Researcher: The target is a STAS domain-containing protein from Streptomyces: MEATHARTAQEAVVTLDPHRSTQNAPVWIAEAGGRHAVLAFSGTLDSDALQVLEELLMDPRLREPTDWTLEMSGLENIDLASAYALMRAVTRAPKPVSLTVRGARPAVHRVLRQAGLDTVVTYAE
The starting design is a 69-residue minibinder: MFSEEIKKLIRLIYRYFSEYPGIDEEMEKEFSKAIKGAKSDEEVKEVARKFFISYVKKAQRKKREEAKQ

In silico complex, binder last:
């Protein structure tokens, strides 16, 4: 019973689950409609989270919005590789993206600046 | 010798170049040359920063130009 459904569903299922991502993931799409998308962050984005971040950044809901907000008030730490994944996502987007970073703490600001993200973003409180 | 974090960063950047056909193939060659010359974690970070700033700005400019057509 359970093996048949689980095996088939697990092998075919897209890796991103909004409910699971919201509950335990350090990053998720909080809003995506029209021209605007919001990516929310919490906790620590380190190398263990890089794959989750990269998969989220490929979400089709991010293809149309041209105004992205990174809500980082809940983000305590981010590694340099994750900051580059964000820069790459802006590059991959089919349309020019206006990027706003909201609520970044000093430690996060430093990493984003080290990656060069500061040259393409607007910072907000 | 580079730290594990920096080794992962270098591999990530090369993977990104291969997954997104370079906007400027010359930029990828220049990145490779600069990385060969880098002797410390800090030099790698500076090389990566300079190239990614140029890469993102060039990509965004190209998209804006294509949108006008």
Where do they meet?

Modeller: Binder helices 1 and 3 lie against a mostly helical site. Target L80, A81, Y84, M87, V90 and V120 offer hydrophobic surface, with charged E54, R88 and D118 nearby and a loop running from A93 to V97. All structures and outcomes here are computed, not measured. Each candidate is compared with the parent, the best design so far.

Researcher: What does Q60I do in binder helix 3?

Modeller: Predicted affinity falls. Q60 rests against target V90 and hydrogen-bonds to the backbone of V97. Isoleucine touches V120 instead and cannot make that bond, which probably explains the loss.

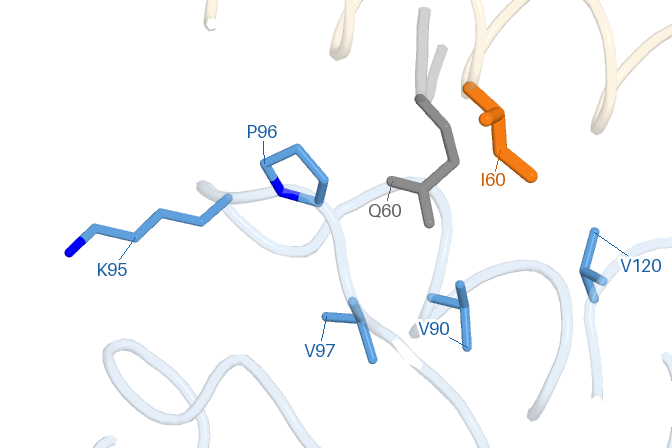
Q60I near target V90, V97 and V120, with the old side chain gray, the new one orange and target residues blue. Throughout, dashed lines are the polar contacts of just the one model drawn; the text goes by what most predictions agree on, which may be fewer bonds.

Researcher: And R49S, in the same helix?

Modeller: The calculation disfavors it. R49 forms a salt bridge with target D118, hydrogen-bonds to the R113 backbone and lies against Q114 and G116. Serine keeps only a backbone hydrogen bond to Y84, apparently being too short for the rest.

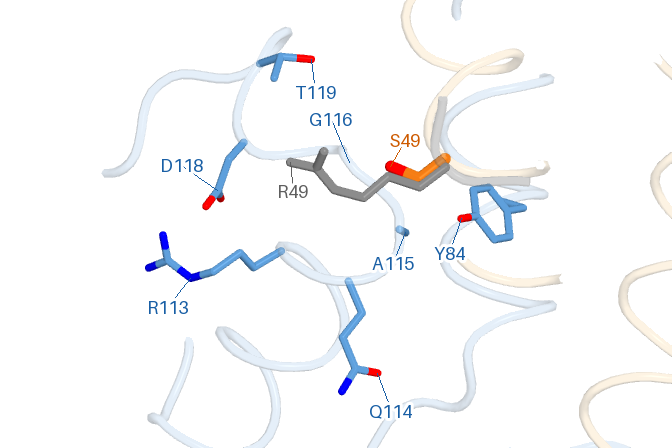
R49S with target Y84, R113, Q114, G116 and D118.

Researcher: How does L12I fare in helix 1?

Modeller: It is predicted to be harmless, with no gain, so the parent stays. Leucine touches target A81 and isoleucine touches L50, seemingly an even exchange of hydrophobic contacts.

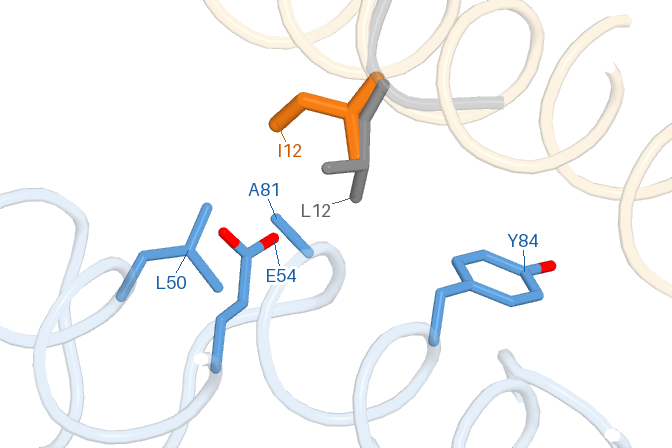
L12I beside target L50 and A81.

Researcher: What about A48M, in helix 3?

Modeller: The calculation favors it, and it becomes the parent. Both residues contact target Y84, but the long, flexible methionine can plausibly cover more of the ring. Binder L9 also picks up target A81, while binder R49 loses its backbone bond to Y84 and its contact with G116.

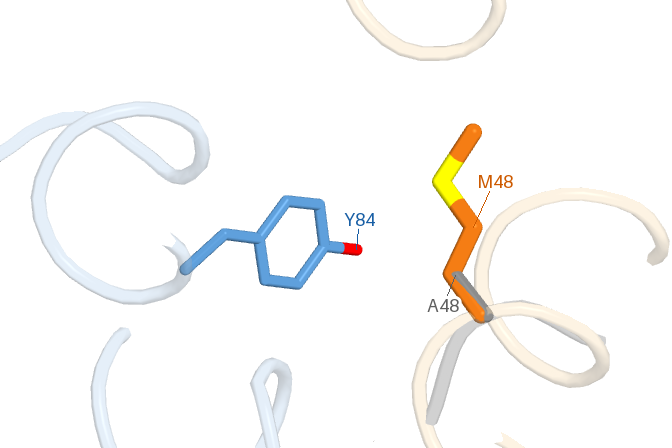
A48M next to target Y84.

Researcher: What happens with V56I, further along that helix?

Modeller: Predicted affinity is about level, and valine stays. V56 sits against target M87 and V120. Isoleucine keeps both and reaches V90, so there seems to be room for a larger hydrophobic group, but little reward.

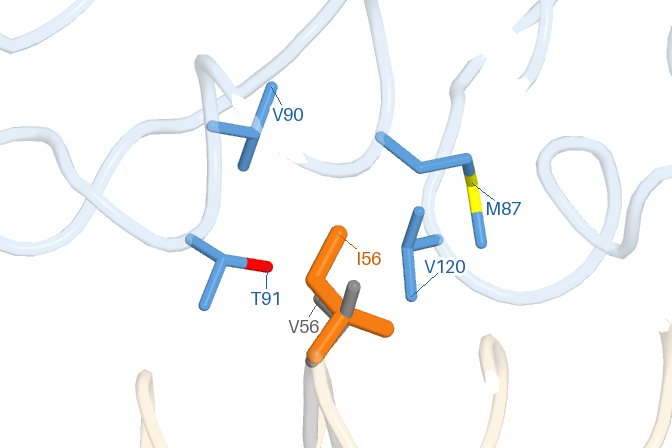
V56I among target M87, V90 and V120.

Researcher: And F52M, a turn earlier?

Modeller: Predicted affinity rises, so this replacement joins A48M in the parent. Methionine meets the same target residues as phenylalanine, Y84 and M87, and may fit between them more easily than a rigid ring. Elsewhere, binder E19 gains a backbone hydrogen bond with target R88, V56 reaches T91, and binder R15 no longer sits near the like-charged R88.

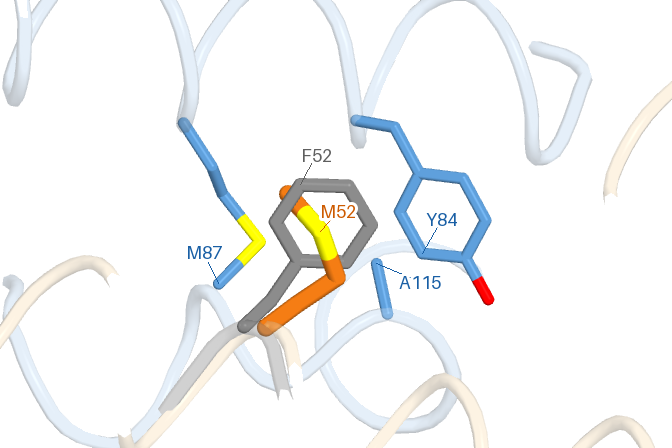
F52M with target Y84 and M87.

Researcher: How about K63L, toward the end of helix 3?

Modeller: It is predicted to be harmful. In this parent, K63 hydrogen-bonds to the backbone of target V90, A93 and K95. Leucine still leans on K95 and P96, but has no amino group to offer backbone oxygens, the likely cost. Binder Y16 also loses its bond to target E54.

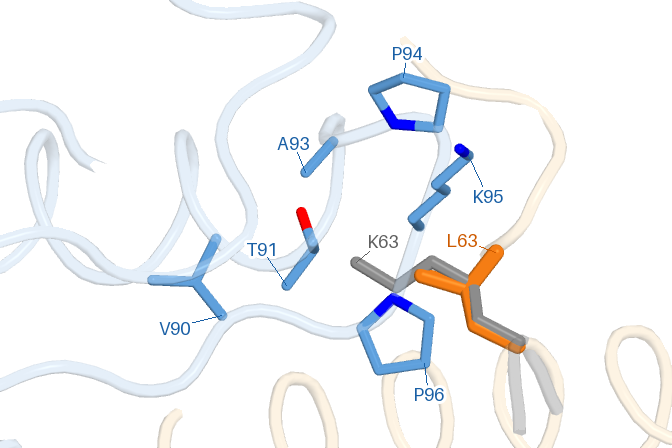
K63L beside target V90 and the loop from A93 to P96.

Researcher: What comes of F51Y, also in helix 3?

Modeller: This candidate is favored by the calculation and becomes the parent. Neither ring makes lasting contact with the target, so direct contacts don't explain it. The added hydroxyl may alter how the binder settles: its L12 gains target L50, Y16 lies against E54, and K57 reaches T119. The new E19 backbone bond and the V56 contact with T91 disappear.

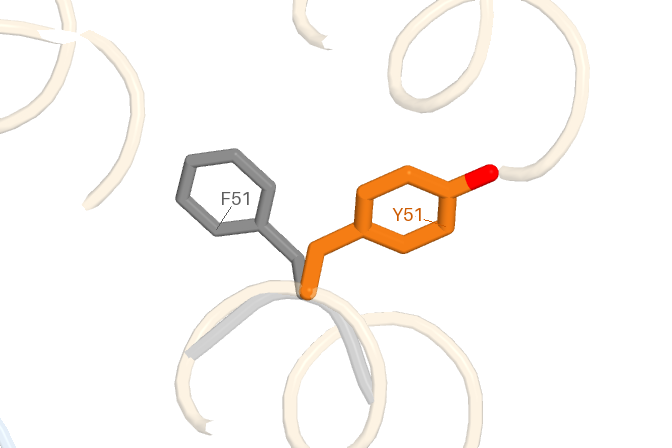
F51Y, with no target residue close enough to be drawn.

Researcher: And E46Q, earlier in that helix?

Modeller: The calculation is indifferent, so the parent is kept. E46 only grazes target Q114, and glutamine has no consistent partner. The charge here seems to matter little.

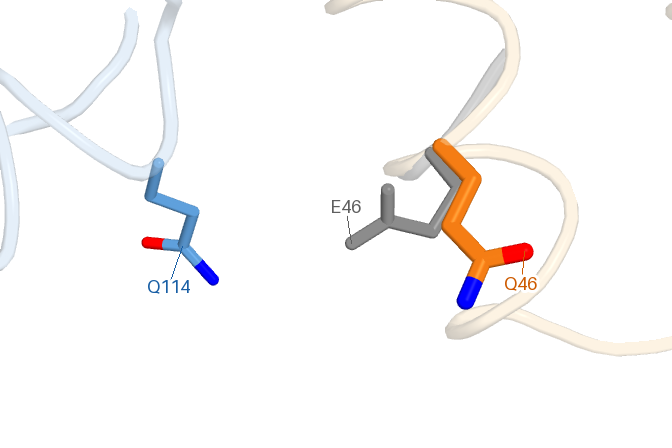
E46Q near target Q114.

Researcher: Back in helix 1, what does Y16E do?

Modeller: Predicted affinity falls sharply. Y16 hydrogen-bonds to target E54 and lies against Y84, A85 and R88. Glutamate forms salt bridges with R88 and R92, but gives up E54, Y84 and A85, and binder E19 loses its own bridge to R88. The new charge pairs apparently cannot replace a broad ring with a hydroxyl.

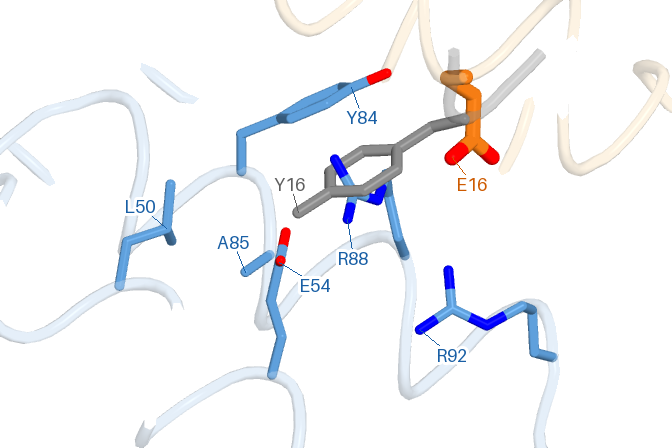
Y16E among target E54, Y84, A85, R88 and R92.

Researcher: What about M52K?

Modeller: It is strongly disfavored by the calculation. Lysine retains methionine's contacts with target Y84 and M87 and adds G116, but it brings a charge into a hydrophobic patch, where shedding water is probably costly. The bridge from binder E19 to target R88 goes too.

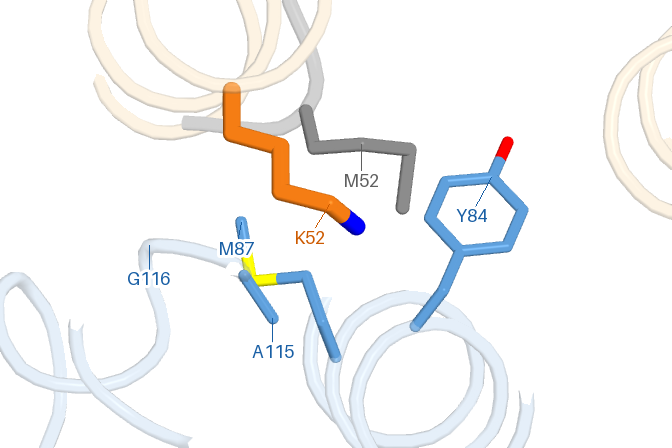
M52K with target Y84, M87 and G116.

Researcher: And M48I?

Modeller: Predicted affinity drops. Isoleucine touches target Y84 just as methionine does, while binder K45 loses target Q114 and P21 loses T91 and R92. Since methionine outranks both alanine and isoleucine, I infer that a long, unbranched chain suits this spot.

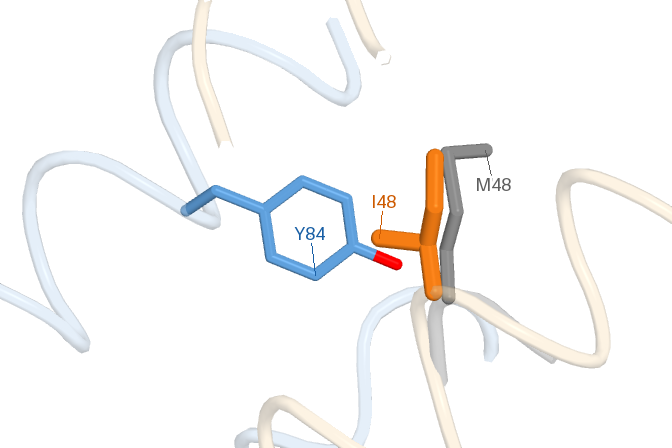
M48I against target Y84.

Researcher: How does L12S come out?

Modeller: It is predicted to be very harmful. L12 now covers target L50 and A81, whereas serine merely brushes R88. Binder I13 and Y16 also lose contact with target Y84. With isoleucine tolerated, hydrophobic bulk looks more important here than exact shape.

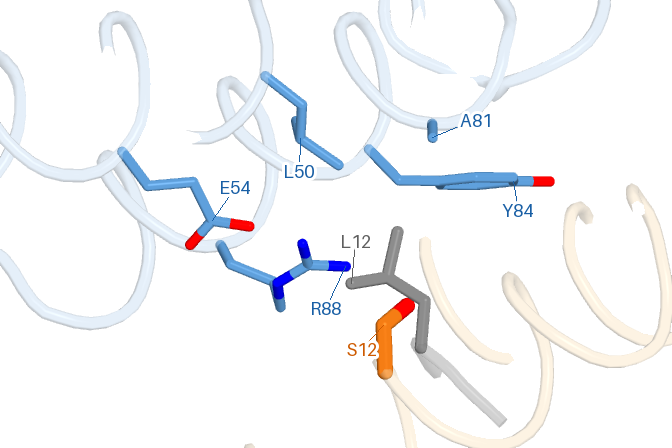
L12S with target L50, A81 and R88.

Researcher: What happens with R49D?

Modeller: The calculation disfavors it heavily. Arginine's salt bridge to target D118 and hydrogen bond to the R113 backbone both vanish, leaving aspartate in faint contact with Q114. Like serine it lacks reach, and its negative charge near D118 may add a further penalty.

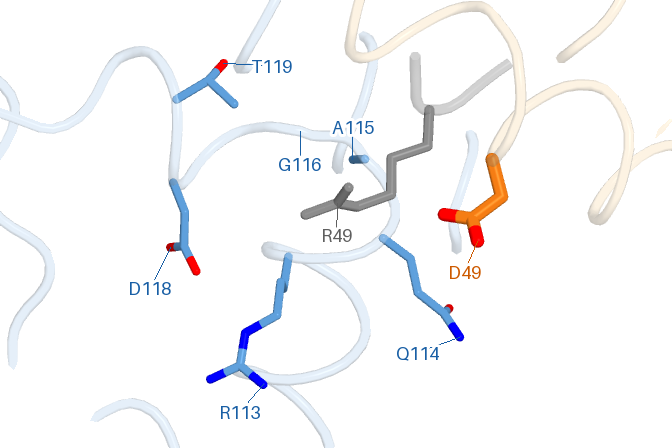
R49D near target R113, Q114 and D118.

Researcher: And E46T?

Modeller: Predicted affinity hardly moves, and the parent stands. Threonine lacks glutamate's glancing contact with target Q114, and binder K45 loses Q114 too. As with glutamine, position 46 appears peripheral.

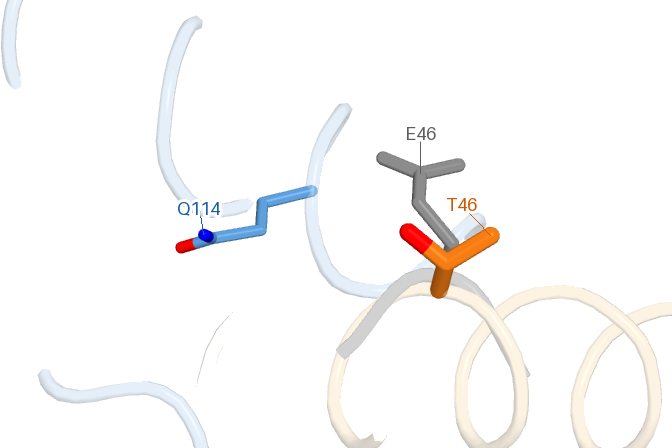
E46T near target Q114.

Researcher: What does A59V do, later in helix 3?

Modeller: It is disfavored by the calculation. Both side chains meet target T91, but binder P21 loses T91 and R92, and Y55 loses R88, although other contacts form. Valine may crowd a close approach, and it suits helices less well than alanine. The contacts don't settle the cause.

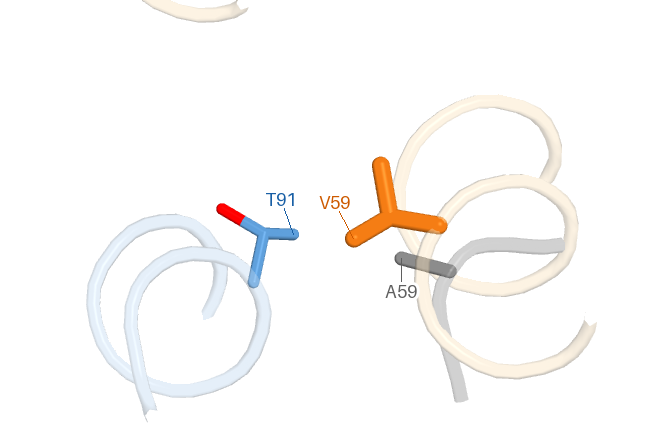
A59V facing target T91.

Researcher: How about M52E?

Modeller: Predicted affinity falls steeply. Glutamate stays against target Y84 and M87 and forms a salt bridge with R88, while binder E19 loses its bridge to that arginine and Y16 loses Y84. Both charges fare badly at position 52, which suggests that the patch needs a nonpolar partner.

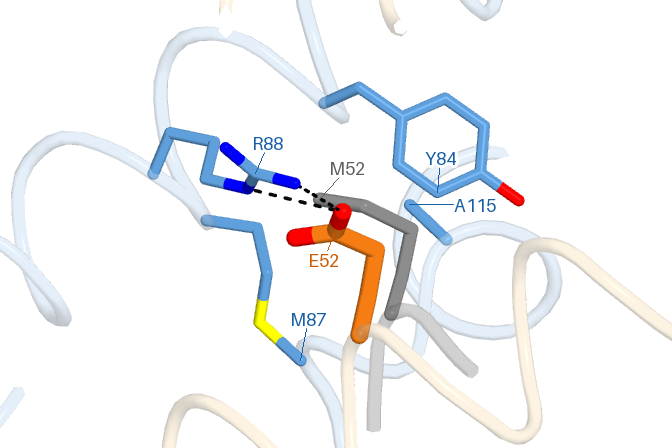
M52E with target Y84, M87 and R88.

Researcher: And K63E?

Modeller: That replacement is predicted to be harmful. Here K63 hydrogen-bonds to the backbone of target V90, T91 and A93 and rests on K95 and P96. Glutamate only skims A93. Like leucine, it cannot donate side-chain hydrogen bonds to those oxygens, probably the shared problem.

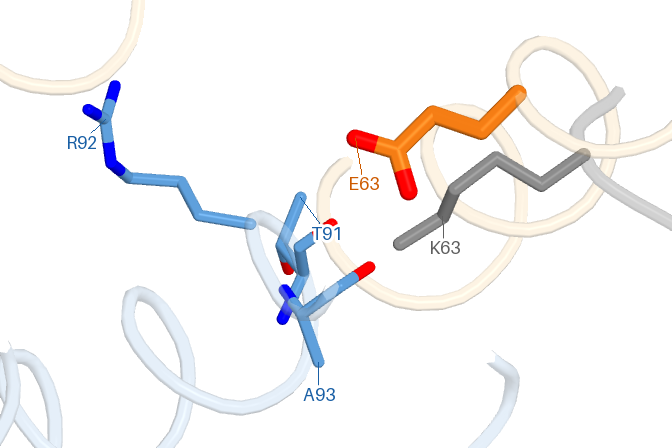
K63E near target T91, R92 and A93, with the old binder laid onto the new pose.

Researcher: What about K45R, in helix 3?

Modeller: It is predicted to be harmless, but no improvement, so lysine stays. K45 touches target Q114 and arginine touches L80 instead. Either long, positive side chain seems acceptable.

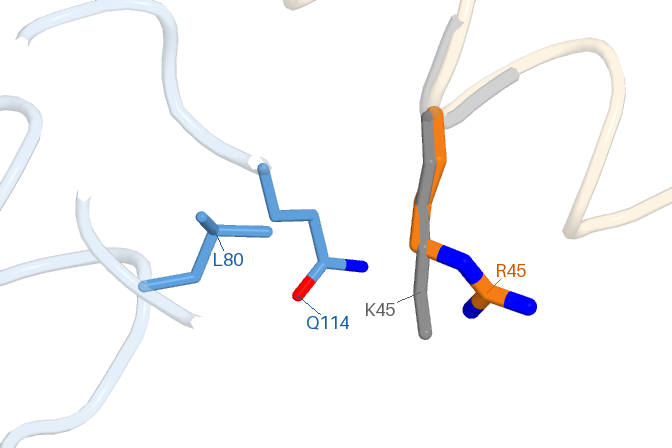
K45R with target L80 and Q114.

Researcher: Which design comes out best overall?

Modeller: The one carrying A48M+F51Y+F52M. Its predicted affinity is far above that of the starting design, and its interface is modelled with confidence.
Its sequence is: MFSEEIKKLIRLIYRYFSEYPGIDEEMEKEFSKAIKGAKSDEEVKEVMRKYMISYVKKAQRKKREEAKQ

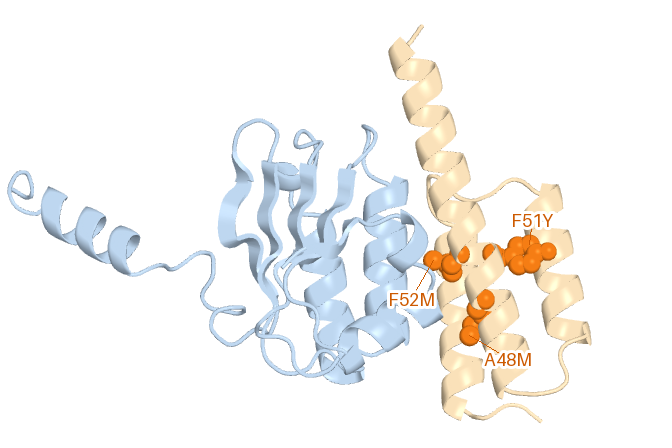
The final complex, with the target pale blue, the binder pale orange and side chains that differ from the start as orange spheres.

Researcher: So what does this target want from a binder?

Modeller: The predictions favor a hydrophobic center around target Y84 and M87, with flexible methionines at binder positions 48 and 52. They favor leucine or isoleucine at 12, by target L50 and A81, and tyrosine at 16, spanning E54, Y84 and R88. Valine or isoleucine serves at 56, and alanine is preferred to valine at 59. Tyrosine at 51 is predicted to help, apparently indirectly.

Around that center, they favor long polar side chains on the binder: R49 for target D118 and the R113 backbone, Q60 for the V97 backbone, and K63 for the backbone from V90 to A93. Positions 45 and 46 tolerate the replacements tried.

The calculations argue against either charge at 52, isoleucine at 48, serine at 12, short residues at 49, and removing the hydrogen-bond donors at 60 or 63. Glutamate at 16 or 52 is also strongly disfavored, even though it gains a salt bridge with target R88.